# Reading an antibody interface on a four-helix bundle

The target is a four-helix bundle protein from Roseibacillus, possibly one domain of a larger protein. The binder is an antibody Fv.

Target sequence: MAKGTQYELQERTYQFAVSVRRVLSEEDLPPVCWEDSKQLLRSSGSVGANYIEANDSLSQRDKIYRMRVARKEASESRHWARLLSQTLPASLRDEMATIEDEADQLARILTTIVKKLPPAE

Starting design: VH: EVKLQESGPSLVKPSQTLSLTCSVTGDSFFNFLWSWIRQFPGNRLEYMGFVLDSELDYYNPSLKSRISITRDTSKNQYYLDLNSVTTEDTAVYYCANLFNGYWGQGTTVTVSS VL: DIELTQSPATLSVTPGNSVSISCRASQSLEGDALFYLIFWYQQKSHESPRLLIKYADTLASGIPSRFSGSGSGTDFTLSINSVETEDLAVYFCQQDESAPSTFGGGTKLEIK

H: and L: mark heavy- and light-chain residues, numbered sequentially along each chain, and unprefixed residues belong to the target. All structures here are predicted, and every effect comes from comparing computed interfaces rather than from measurement.

In the starting design, H:F32, H:L33, H:L52 and H:F99 cover a hydrophobic patch formed by L9, I109 and I113. H:D53 hydrogen-bonds to Y51 and the backbone of E8 and L9. The light chain lies along the target's last helix, where L:D96 and L:E97 form salt bridges with K116 and K115. This design is the current lead until a variant outranks it.

## Round 1: H:L56N + L:Y55M + L:D96Q

Q: What happens when a leucine turns polar, a ring is removed and an acid becomes neutral?

A: The variant ranks far worse, with no reliable pose. H:L56 packs against K63 and L117 in the lead, L:Y55 against R108, and L:D96 pairs with K116. Any of these contacts may suffer, and their effects cannot be separated.

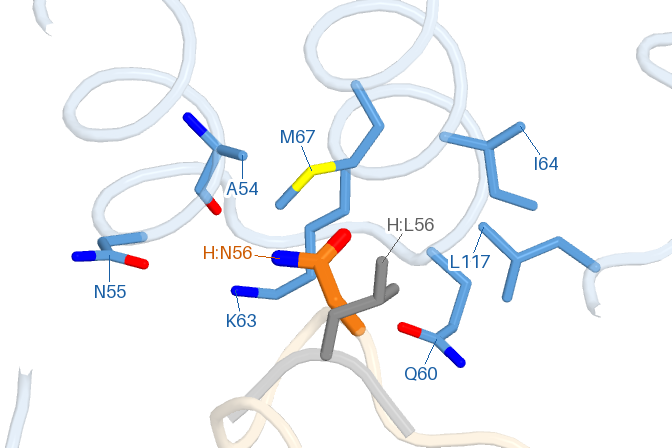
H:L56N near K63 and L117, overlaid on the earlier pose, with the old side chain gray, the new one orange and target residues blue. These views use one predicted model apiece and draw its polar contacts as dashes; the text follows the consensus of the predictions, so the two can differ.

## Round 2: H:D57R + L:L34V + L:A99R

Q: How do new arginines and a shorter aliphatic side chain fare at the rim?

A: The calculation strongly disfavors them and cannot place the binder with confidence. The original contacts are faint: H:D57 with Q60 and L117, L:L34 with D104, and L:A99 with K115 through L117. Long cations near the target's lysines could bring crowding and repulsion.

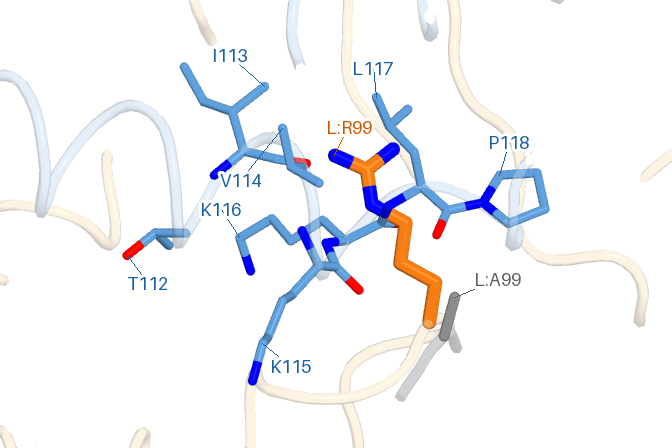
L:A99R beside K115, K116 and L117, overlaid on the earlier pose.

## Round 3: H:F99Y + L:L37F

Q: What do an added hydroxyl and an added ring do along the last helix?

A: They are predicted to diminish binding sharply, leaving no trustworthy pose. H:F99 rests on I109, where a hydroxyl might be buried without a partner. L:L37 lies against K115, where phenylalanine might not fit.

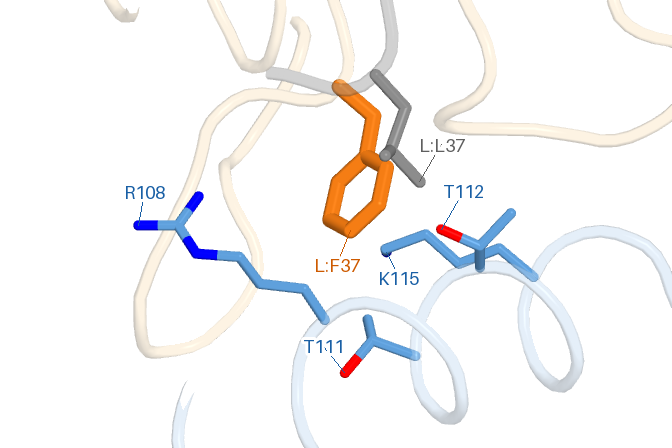
L:L37F with R108, T111, T112 and K115.

## Round 4: H:S54G + H:L98Y

Q: What comes of removing a serine side chain and adding a tyrosine elsewhere?

A: The ranking is essentially unchanged. H:G54 gives up the hydrogen bond and packing with N55, while H:Y98 packs and hydrogen-bonds with K116, which the leucine only grazes. Other contacts shift too, and gains may offset losses. The lead stays.

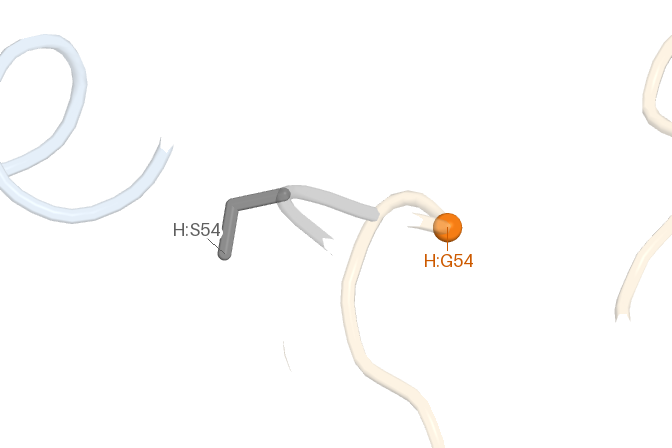
H:S54G, with the old binder overlaid on the new pose and no target residue close enough to draw.

## Round 5: H:S54N + H:Y58F + L:T58K

Q: How does the model treat a new amide, a lost hydroxyl and an added lysine?

A: The design ranks better and becomes the current lead. H:N54 keeps the hydrogen bond to N55, adds packing on Y51 and bonds to K63 through its backbone. H:F58 sits on P118 as the tyrosine does. L:K58 brings a like charge near R108, so the asparagine is the likeliest contributor, though it is not tested alone.

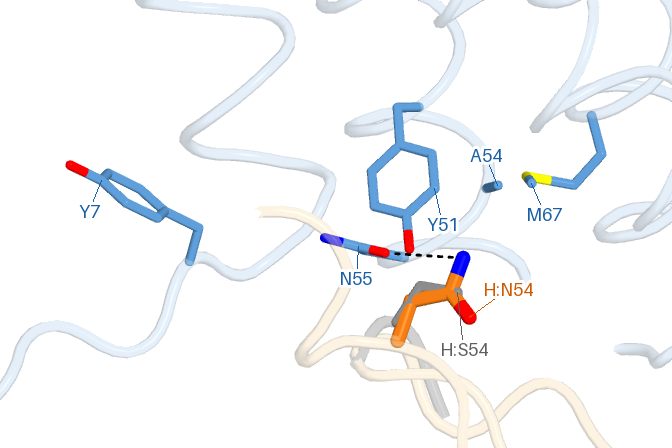
H:S54N among Y7, Y51, A54, N55 and M67.

## Round 6: H:L52F + L:L37E

Q: What follows when one leucine becomes aromatic and another acidic?

A: By the model, this variant is much less likely to bind, and its pose is unresolved. H:L52 packs on I113, perhaps with no room for a ring. L:L37 meets T111, T112 and K115. Glutamate could pair with the lysine, but burying its charge against the threonines may be costly.

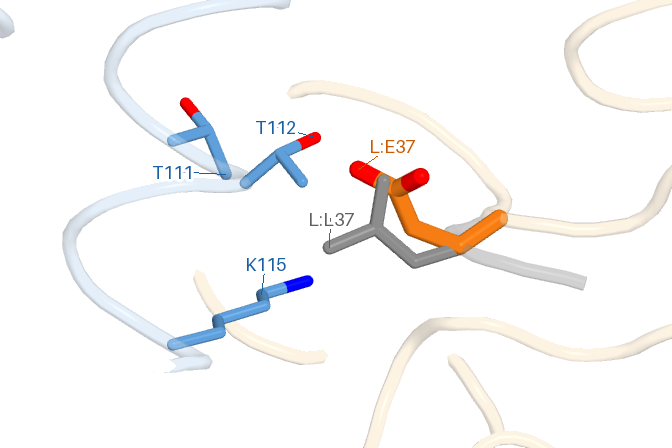
L:L37E with T111, T112 and K115.

## Round 7: H:L33M + L:F35D

Q: How do a flexible methionine and a ring-to-acid swap compare with the lead?

A: They rank about level with it and are not kept. H:M33 only brushes T112 and I113, much as the leucine brushes I113. L:D35 trades packing on R108 and T111 for a salt bridge with R108, plausibly an even exchange.

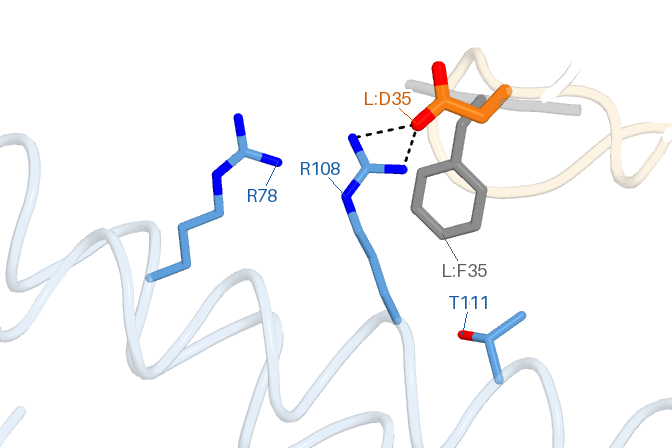
L:F35D with R78, R108 and T111.

## Round 8: L:F35L + L:L37G + L:A99Y

Q: What if two light-chain side chains shrink while another grows?

A: The variant ranks far lower, without a dependable pose. The smaller residues may surrender packing on R108, T111, T112 and K115. Tyrosine may also be too bulky where L:A99 skims K115 through L117.

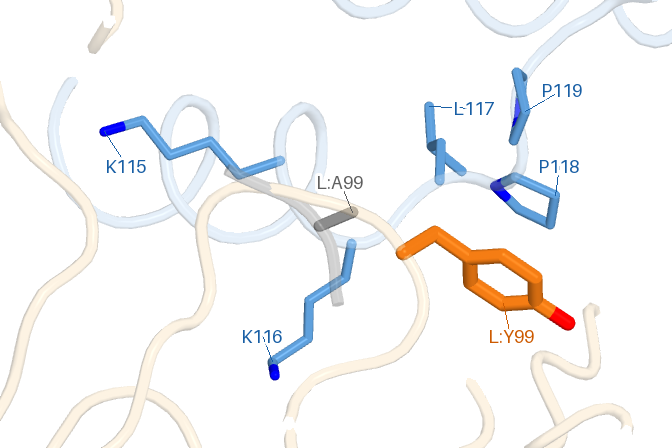
L:A99Y beside the stretch from K115 to P119.

## Round 9: H:F29A + H:F32L + L:E97M

Q: What is the effect of replacing two phenylalanines and a glutamate with aliphatic and sulfur-bearing residues?

A: The calculation disfavors it. L:M97 loses the salt bridge with K115, a plausible cost. H:L32 still packs on L9 and I109, while the contacts at H:29 are faint both before and after. New contacts elsewhere do not rescue the design.

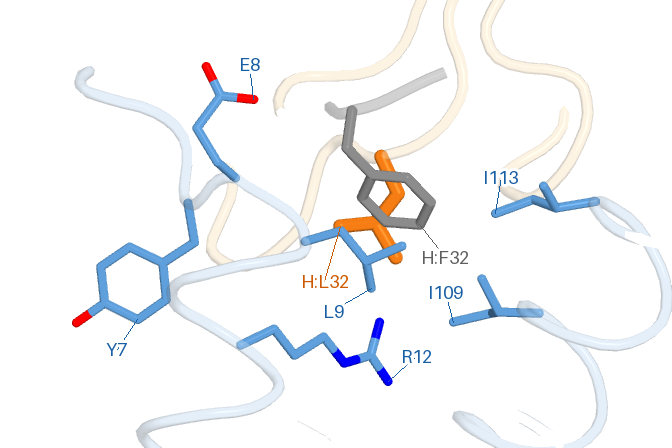
H:F32L with L9, R12, I109 and I113.

## Round 10: H:S28V + H:F32L

Q: How does leucine at H:32 fare alongside a serine-to-valine change?

A: This pair ranks worse. H:V28 loses the serine's light contact with T5 and Y7. H:L32 again reaches L9 and I109, but CDR-H2 loses packing on Y51 and L117. Since rounds 9 and 10 share H:F32L, the ring may fill this patch better, although neither isolates it.

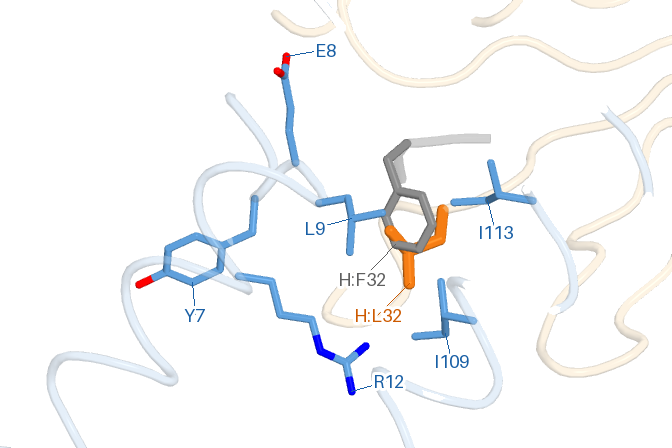
H:F32L with Y7, E8, L9 and I109.

## Round 11: H:L98D + L:D96N

Q: What happens when an acid near K116 moves from the light chain to the heavy?

A: The move is predicted to boost binding, and both changes enter the current lead. H:D98 forms a salt bridge with K116, which the leucine hardly reaches. L:N96 exchanges its own salt bridge for a hydrogen bond, keeps packing on K116 and adds T112. H:Y47 also hydrogen-bonds to K116. The lysine thus keeps a countercharge and gains polar partners, which probably explains the result.

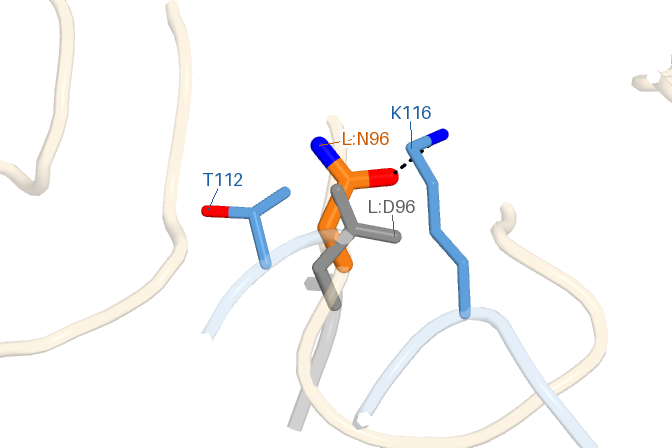
L:D96N with T112 and K116.

## Round 12: H:F32H + H:F99W + L:S101L

Q: How are different rings on the hydrophobic patch and a leucine near K116 received?

A: They rank lower. H:H32 keeps E8 and L9 but loses I109, and H:W99 keeps I109 but loses T112 and I113. L:L101 gains packing on K116, while the H:Y47 hydrogen bond to it disappears. Phenylalanine appears to cover the patch better than either replacement.

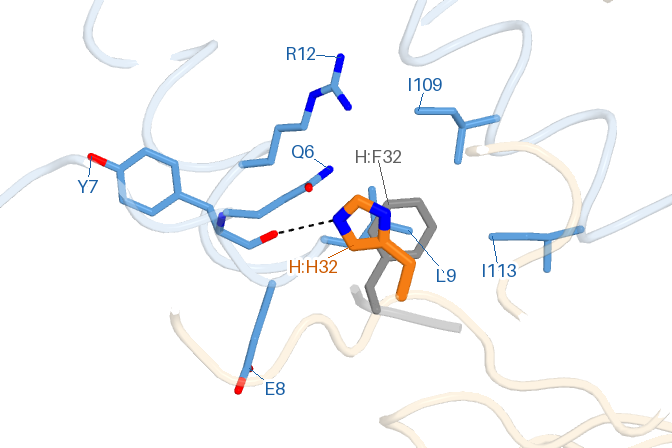
H:F32H with E8, L9, I109 and I113.

## Round 13: L:D32S + L:L34T + L:F35P

Q: What does reworking CDR-L1 with serine, threonine and proline do?

A: The model makes binding less likely. L:S32 loses the aspartate's salt bridge with K115, although L:T34 leaves a faint R78 contact to hydrogen-bond to that lysine. L:P35 scarcely reaches R108 and no longer packs on T111. Unlike aspartate in round 7, proline offers no charge in return for the ring.

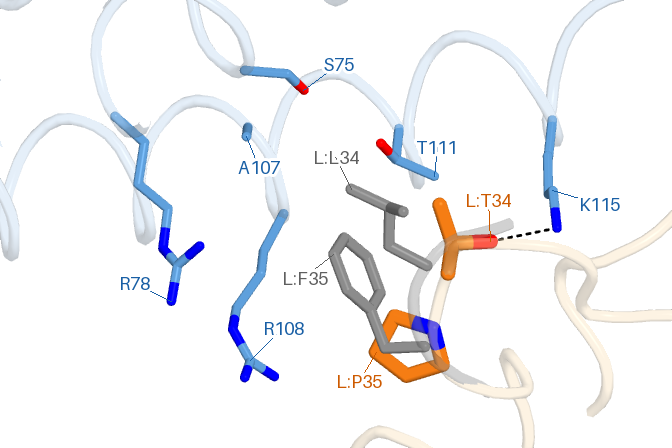
L:F35P and L:L34T with R78, R108, T111 and K115.

## Round 14: H:L33M + L:L37S + L:A99S

Q: How does methionine at H:33 fare with two light-chain serines?

A: The combination ranks higher and becomes the current lead. H:M33 moves from the leucine's faint I113 contact to packing on K116. L:S37 gives up K115 packing but hydrogen-bonds to T112. L:S99 keeps the backbone bond with K115 and adds a hydrogen bond to the K116 backbone. Small hydroxyl side chains seem to suit both sites, though CDR-H1 also gains contacts with T5 and Y7, so the credit cannot be divided.

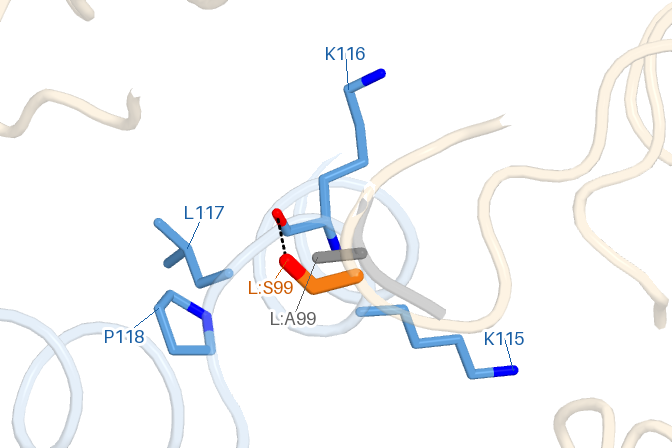
L:A99S with K115, K116, L117 and P118.

## What the target asks of a binder

The best design comes from round 14, has a confidently predicted interface and ranks far better than the start. It carries H:L33M + H:S54N + H:Y58F + H:L98D + L:L37S + L:T58K + L:D96N + L:A99S.

Final design: VH: EVKLQESGPSLVKPSQTLSLTCSVTGDSFFNFMWSWIRQFPGNRLEYMGFVLDNELDFYNPSLKSRISITRDTSKNQYYLDLNSVTTEDTAVYYCANDFNGYWGQGTTVTVSS VL: DIELTQSPATLSVTPGNSVSISCRASQSLEGDALFYSIFWYQQKSHESPRLLIKYADKLASGIPSRFSGSGSGTDFTLSINSVETEDLAVYFCQQNESSPSTFGGGTKLEIK

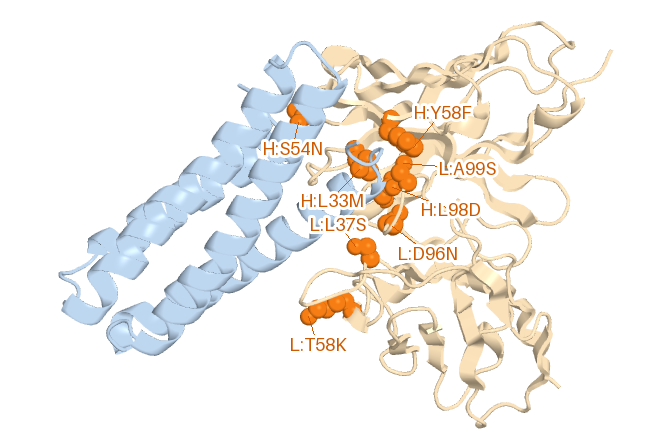
The final complex, with the target pale blue, the binder pale orange and the changed side chains as orange spheres.

The predictions favor hydrophobic cover over L9, I109 and I113, with phenylalanine at H:32 and H:99 and leucine at H:52. Around K116, they favor an acid at H:98 and asparagine at L:96, with L:E97 retained to pair with K115. Small polar residues appear to suit the nearby sites: serine at L:37 for T112, serine at L:99 for the K116 backbone, and asparagine at H:54 for Y51 and N55. L:35 seems to need either a ring or an acid facing R108.

The calculations argue against replacing the patch's phenylalanines, placing bulky residues at L:37 or L:99, using glutamate or glycine at L:37, or removing the acids near K115. Because changes are always tested in groups, each of these preferences remains an inference.